# Interface mutations in a minibinder against ribosomal protein uL24

The starting design is a helical, 94-residue minibinder that sits against large ribosomal subunit protein uL24 from the PVC group, mainly through helices 2 and 3. All structures, and all judgments of whether a mutation strengthens, weakens or preserves binding, are computed rather than measured.

Target sequence: MALSRIKKNDTVIVISGTSAGKTGTVLRVDPKKAVAVVGGVNVHKKAVRRTEKQAGGIIEKELPIRLCKLMPYDAEKKTGTRVKAGEKDGKKARVAVNSGKAL

Starting design: GKKELKKEAIKLSKKQIRILKKYAIKSEEEMDNALETVMELFEMVDDVVDEEDDKIFSRLKTDFGKEMIKASGSFKKKKEVQIKFLNDMIKILQ

Predicted starting complex, target first:
């Protein structure tokens, strides 16, 4: 799957569909279906029927969104780009900048 | 090697441009399928560009995302963005 570079906990931006322009953190990825669930993105209200085992009502749920609609997003630069390793106070630290590299 | 992968990426990109120009996209599913092909091509090219072109290609992908967001709500505009950026990617590879 060519779009499998997006992983759980990545920050992503939606580039197409009703959620276009929204950003969020990837909560889970299903590589076989080529979809991901992104926090705060593609949220739908779902009616849950009352049964003996659940109270019923309306819940909000992030539905899967196709990986092709997602790009990695650098919130610090507000661009779809990669994260760069850096230094801070003589300790190794990750610095989110414009260029992308392997992590 | 890389020359063969670049030629294949150019060939597939030209094919996708022809498909995008020939067929109307009338549903979100059809748009998603077209976009998936374009994004797969971008990933293929990402593996074959050299360091000199890597910066240019990274900017191209960033601009692609911005233009797709601006085209939200119009299958015609999204299709045109895809065609434009596939042509731009081909120029980088040639």
């Amino acid at each position: 799957m060519a779009l499998s570079r997006i992983k759980k906990n990545d920050t992503v931006i939606v580039i197409s569909g009703t959620s276009a322009g929204k950003t969020g953190t990837v909560l889970r990825v299903d590589p076989k279906k080529a979809v991901a669930v992104v926090g705060g993105v593609n949220v739908h209200k779902k009616a849950v029927r009352r049964t003996e085992k659940q109270a019923g009502g309306i819940i909000e749920k992030e539905l899967p969104i196709r990986l092709c609609k997602l790009m990695p997003y650098d919130a610090e630069k507000k661009t779809g780009t990669r994260v760069k390793a850096g230094e801070k106070d003589g300790k190794k630290a990750r610095v989110a900048v414009n260029s992308g590299k392997a992590l | 090697g890389k020359k063969e992968l670049k030629k294949e990426a150019i060939k597939l990109s030209k094919k996708q441009i022809r498909i995008l120009k020939k067929y109307a996209i009338k549903s979100e599913e059809e748009m998603d399928n077209a976009l998936e092909t374009v994004m797969e091509l971008f990933e293929m090219v990402d593996d074959v560009v050299d360091e000199e072109d890597d910066k240019i290609f990274s900017r191209l992908k960033t601009d692609f995302g911005k233009e797709m967001i601006k085209a939200s709500g119009s299958f015609k505009k999204k299709k045109e963005v895809q065609i434009k950026f596939l042509n731009d990617m081909i120029k980088i590879l040639q």

On binder helix 2, acidic side chains pair with target K69, R66 and R5, while L35 and M39 rest on target I15 and C68. Helix 3 brings F64, M68 and I69 against the same I15 and pairs D54 with target R82. From helix 4, K78 hydrogen-bonds to target S16.

Each step mutates the reference, meaning the best binder so far, which is initially the starting design.

## The surface around target I15 and its charged flanks

Step 1 introduces M39L and I69H. Should they be adopted, the target is predicted to be held far more weakly. In the reference, M39 touches target I15 and C68, and I69 covers target I13, I15 and G21. The variant has no reliable placement, so its contacts are unknown, but a polar histidine plausibly suits this nonpolar patch poorly.

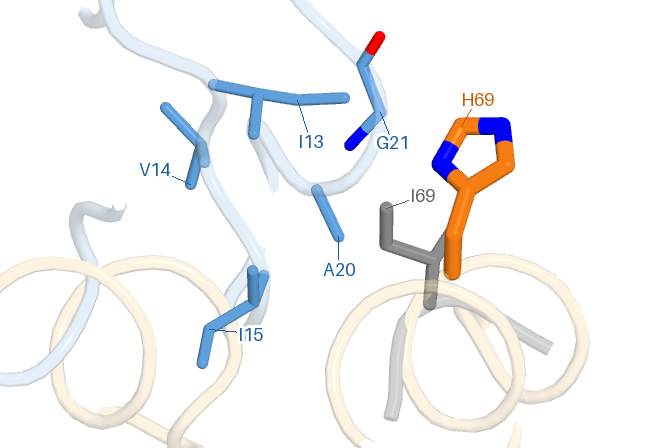
I69H is overlaid on the reference pose near target I13, I15 and G21, with the old side chain gray, the new one orange and target residues blue. Only one of the repeated predictions is pictured each time, with dashes for its possible hydrogen bonds; the description keeps to bonds found in a majority of the models.

Step 2, combining E43F, M68Y and K78A, is likely a large setback. The original residues meet target L3, I15 and S16, respectively, and no dependable binding mode emerges without them. Alanine cannot supply the side-chain hydrogen bond, and the aromatic rings may fit badly, but these effects cannot be separated.

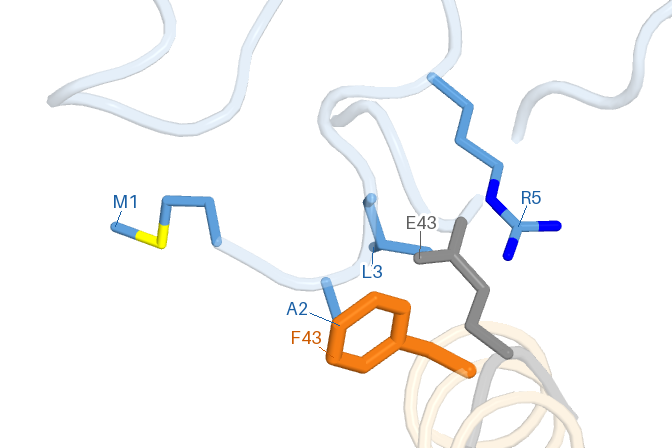
E43F is overlaid on the reference pose beside target M1, A2, L3 and R5.

In the event of L35V and I69M, step 3, predicted affinity decreases sharply. Binder L35 normally lies against target I15, C68 and K69. Both replacements are hydrophobic, yet the binder's position becomes uncertain. Shape may therefore matter: valine has less reach than leucine, and methionine lacks the compact branching of isoleucine.

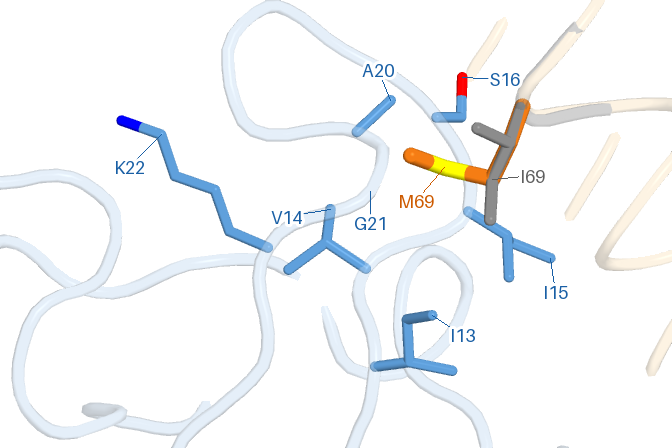
I69M is superimposed on the reference pose near target I13, I15, A20 and G21.

The step 4 variant, D32G with L35F and E43L, shows a large loss in computed affinity. Binder D32 ordinarily leans on target R66 and forms a salt bridge with target K69. Glycine removes that charge and tends to destabilize helices, while phenylalanine may crowd the neighboring site. With no trustworthy complex, both explanations remain inferences.

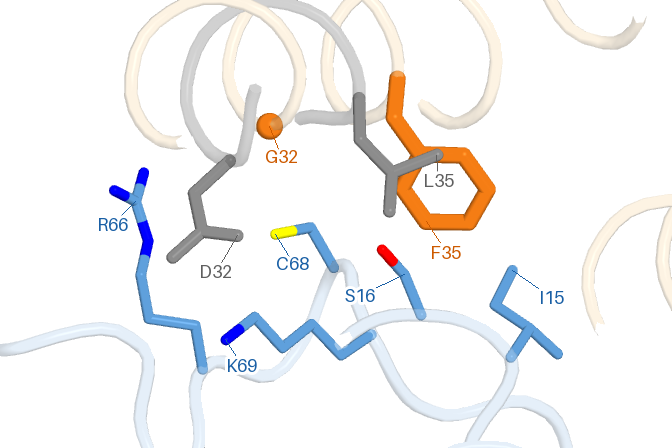
L35F and D32G are overlaid on the reference pose near target I15, R66, C68 and K69.

In step 5, D32H, E43M and D54K leave the modelled hold on the target much looser than that of the reference. No clear docking arrangement remains. The mutations remove acids facing a basic surface, including partners of target K69 and R82, and the new lysine may repel that arginine.

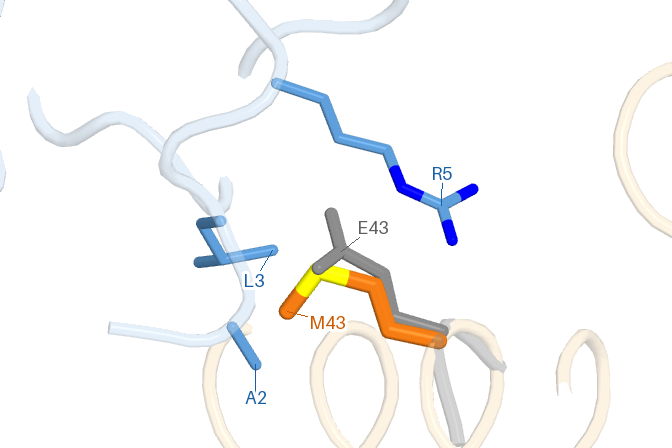
E43M is superimposed on the reference pose beside target A2, L3 and R5.

Should N33W and G65V be adopted in step 6, the target is expected to be held far more weakly. Binder N33 hydrogen-bonds to target R66, whereas W33 finds no lasting partner. Binder G65 only grazes target I15 and M71; V65 presses on both and on target I13, but binder F64 loses its contact with I15. Valine may wedge its neighbor away, although the lost hydrogen bond could also be responsible.

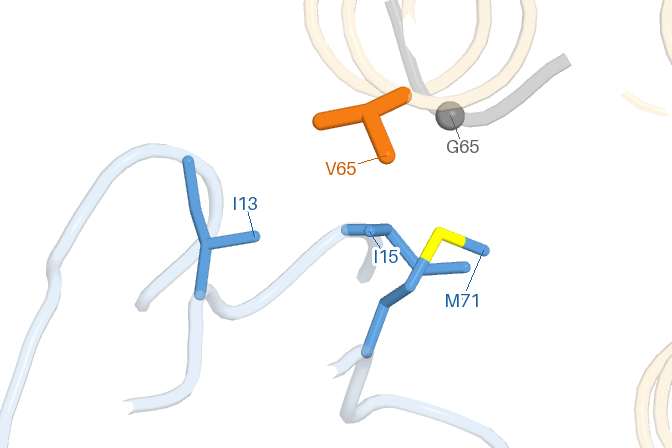
G65V is shown with target I13, I15 and M71.

Step 7, comprising L35I, D47G and I69M, is likely a major setback. The variant cannot be placed with confidence. Glycine cannot keep the salt bridge from D47 to target R5, and the other mutations reshape side chains that meet target I15. Any of these could contribute.

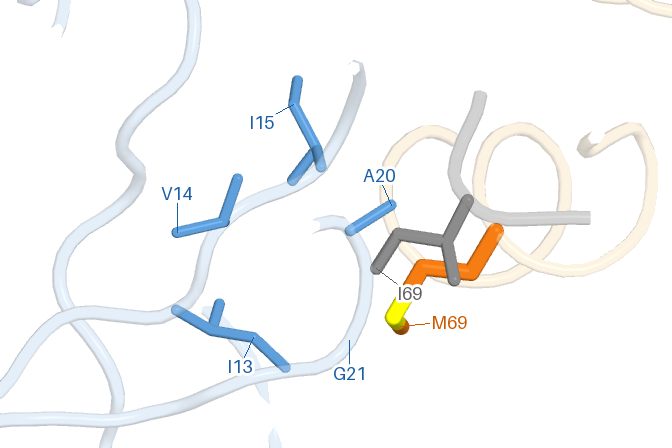
I69M is shown with target I13, V14, I15, A20 and G21.

With D32K, E36D and I69L in step 8, computed affinity falls steeply. In the reference, D32 pairs with target K69, and E36 pairs with target R66 while touching C68. The new contacts are unresolved, but lysine brings like charges together, aspartate shortens the reach to R66, and leucine shifts a branch point over the hydrophobic patch.

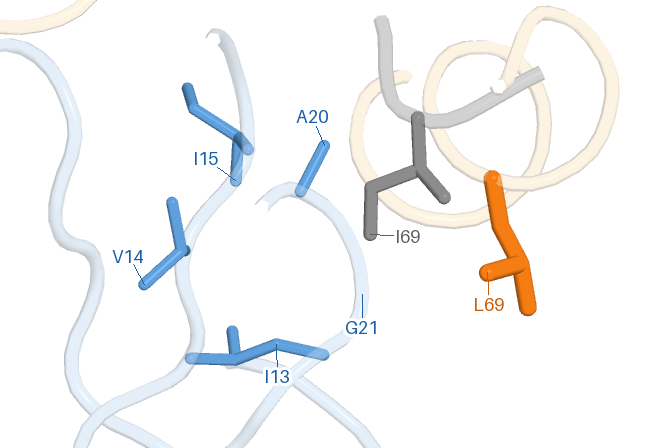
I69L is overlaid on the reference pose near target I13, I15 and G21.

The step 9 variant, E28Q with E29Y and E40W, shows a large predicted loss in affinity. Binder E28 forms a salt bridge with target K69, whereas E29 and E40 merely brush target R66 and L3, respectively. The variant has no well-defined position. Removing these acids may weaken attraction to the basic target, even where direct contact is slight.

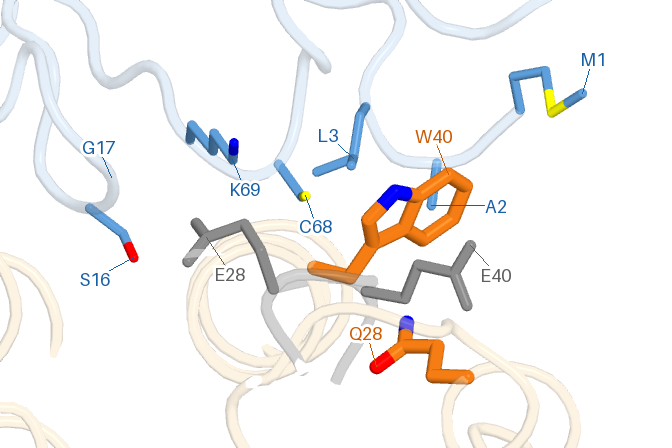
E40W and E28Q are overlaid on the reference pose with target residues including L3, S16, C68 and K69.

## The target's S16 loop and N-terminal segment

In step 10, S72A and K78E leave the modelled hold on the target tighter, and the variant becomes the reference. Like the serine before it, A72 only skims target G17 and A20, and E78 retains the hydrogen bond to target S16. Elsewhere, binder E43 gains a backbone hydrogen bond to target R5, binder K61 settles on target M71, and binder L35 leaves target I15. The local contacts do not explain the gain, though a more negative binder may better complement this target.

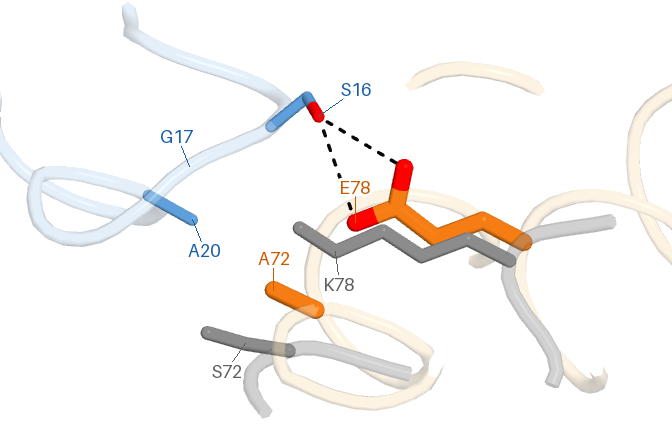
K78E and S72A are shown with target S16, G17 and A20.

Should N33D and E43D be added in step 11, the target is predicted to be held much more weakly. In the reference, N33 hydrogen-bonds to target R66, while E43 lies against target L3 and R5 and hydrogen-bonds to both. The variant yields no reliable complex. A shorter acid might fail to reach the L3 backbone, but neither mutation is tested alone.

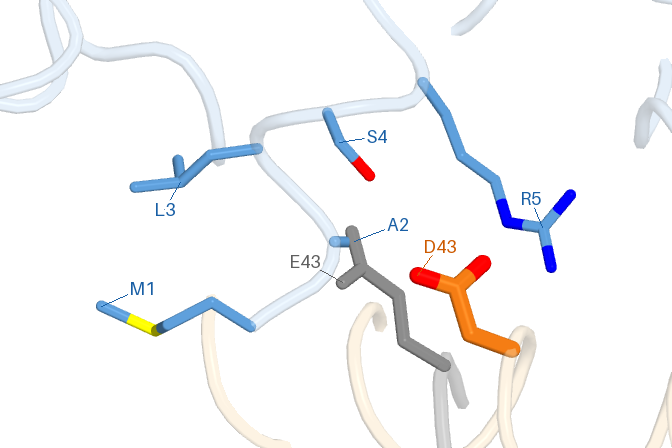
E43D is shown beside target M1 through R5.

Step 12, combining E28Y, E43Y and F64I, is likely a severe setback. The tyrosines replace acids that engage target K69 and the L3 and R5 region, and isoleucine offers target I15 less surface than phenylalanine. Both charge pairing and packing may suffer, although the new arrangement is too uncertain to tell.

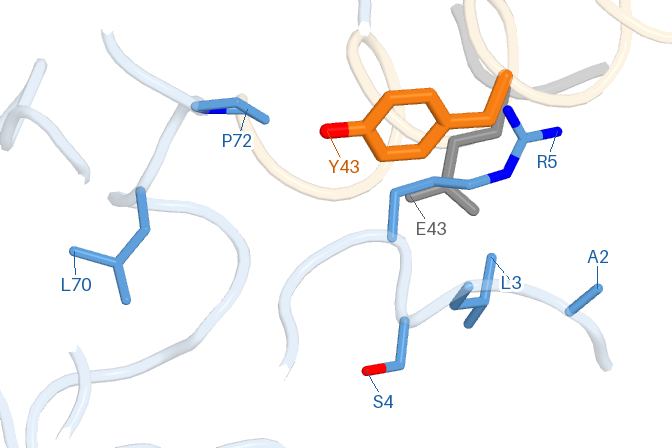
E43Y is superimposed on the reference pose near target L3, R5, L70 and P72.

In the event of N33D and E78Q, step 13, predicted affinity stays about the same, and the reference is retained. D33 turns the hydrogen bond with target R66 into a salt bridge, and Q78 still hydrogen-bonds to target S16. Net charge is unchanged, so the mutations may be individually neutral or may offset each other. N33D alone now seems a less likely cause of the loss in step 11.

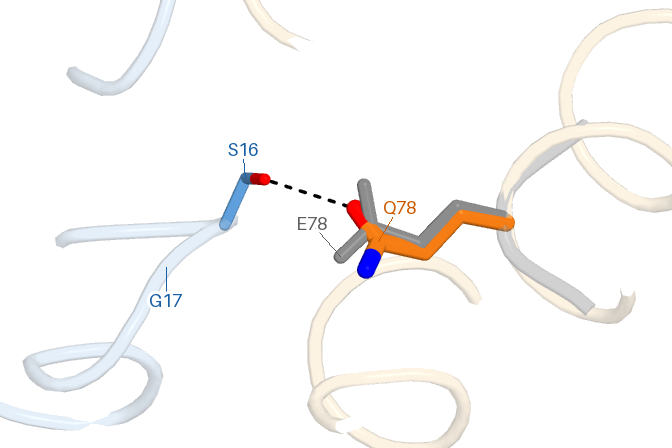
E78Q is shown with target S16 and G17.

The step 14 variant, E43L with I69L, shows a large loss in computed affinity. Its binding geometry is undetermined. Leucine at position 43 cannot make a side-chain hydrogen bond to target L3, and at position 69 it may fit target I13, I15 and G21 less closely than isoleucine does.

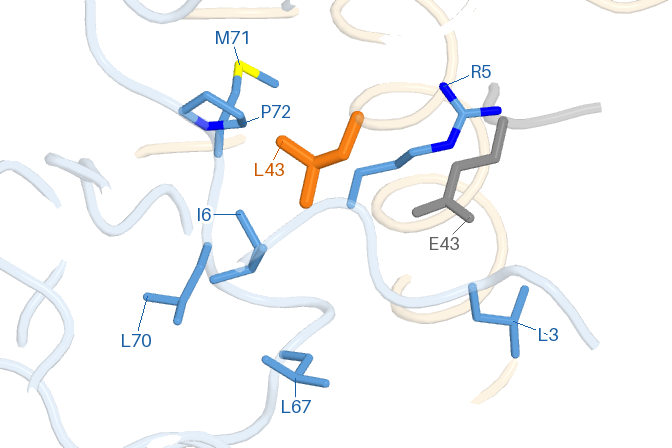
E43L is overlaid on the reference pose near target L3, R5, I6 and L70.

## The region around target R5 and R82

In step 15, E43D, D54E and K61F leave the predicted hold tighter, and all are carried into the new reference. D43 exchanges the glutamate's contacts with target L3 and R5 for a salt bridge to R5. E54 keeps the salt bridge to target R82 but gives up a backbone hydrogen bond. F61 retains the lysine's contacts with target M71 and R82 and adds T81. Meanwhile, binder M39, E40 and D47 lose their respective interactions with target I15, L3 and R5.

An aromatic ring plausibly suits methionine and arginine neighbors better than a positive lysine does, but no single mutation can be credited. E43D also appears in the unfavorable step 11, so its effect may depend on the accompanying mutations.

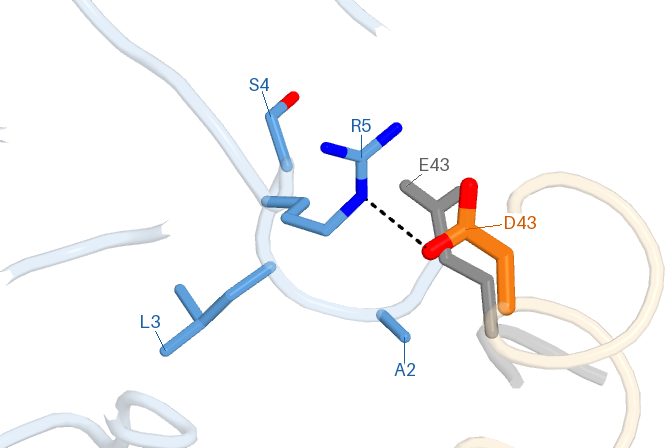
E43D is shown with target A2, L3, S4 and R5.

Should F42K and F57Q be adopted in step 16, the target is expected to be held far more weakly. Binder F42 rests against target R5 and R82, and F57 also meets R82. The variant has no convincing placement. Polar replacements probably remove the flat surfaces supporting these arginines, and lysine adds a repelling charge.

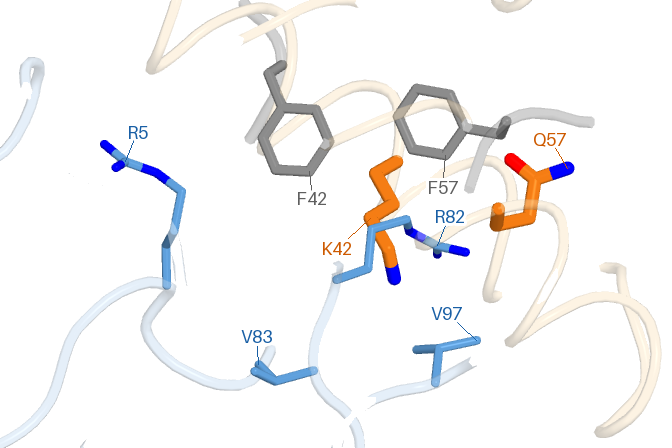
F42K and F57Q are overlaid on the reference pose near target R5, R82, V83 and V97.

## The interface as a whole

The best design comes from step 15 and carries E43D, D54E, K61F, S72A and K78E. It is predicted to bind far better than the starting design, and its interface is modelled with confidence.

Final design: GKKELKKEAIKLSKKQIRILKKYAIKSEEEMDNALETVMELFDMVDDVVDEEDEKIFSRLFTDFGKEMIKAAGSFKKEKEVQIKFLNDMIKILQ

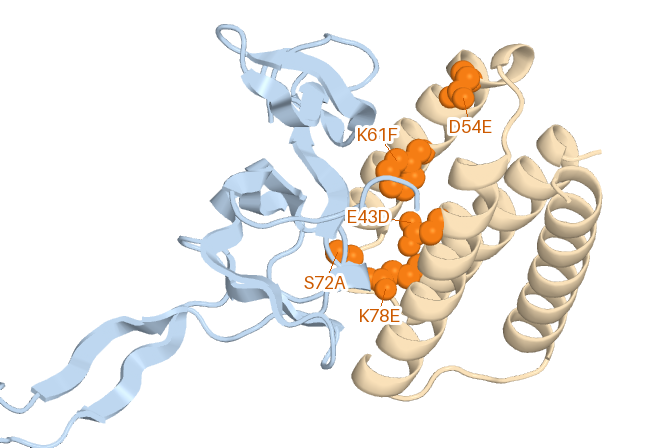
The final complex is shown with the target pale blue, the binder pale orange and side chains that differ from the start as orange spheres.

The predictions favor a binder that surrounds closely fitted hydrophobic contacts with acidic side chains. Binder E28 and D32 pair with target K69, E36 with target R66, D43 with target R5, and D46 and E54 with target R82. Aromatic binder residues F42, F57 and F61 also gather around R82. Nonpolar L35 and M39 cover target C68, while binder M68 and I69 cover target I15. Binder positions 33 and 78 appear suited to polar partners for target R66 and S16.

The predictions disfavor variants that strip acids from helix 2, place lysine beside the target's basic residues, or combine added bulk at binder positions 33 and 65. Every variant replacing binder L35 or I69 fares much worse, even with conservative substitutes. Because all mutations come in combinations, these preferences for individual positions remain inferences.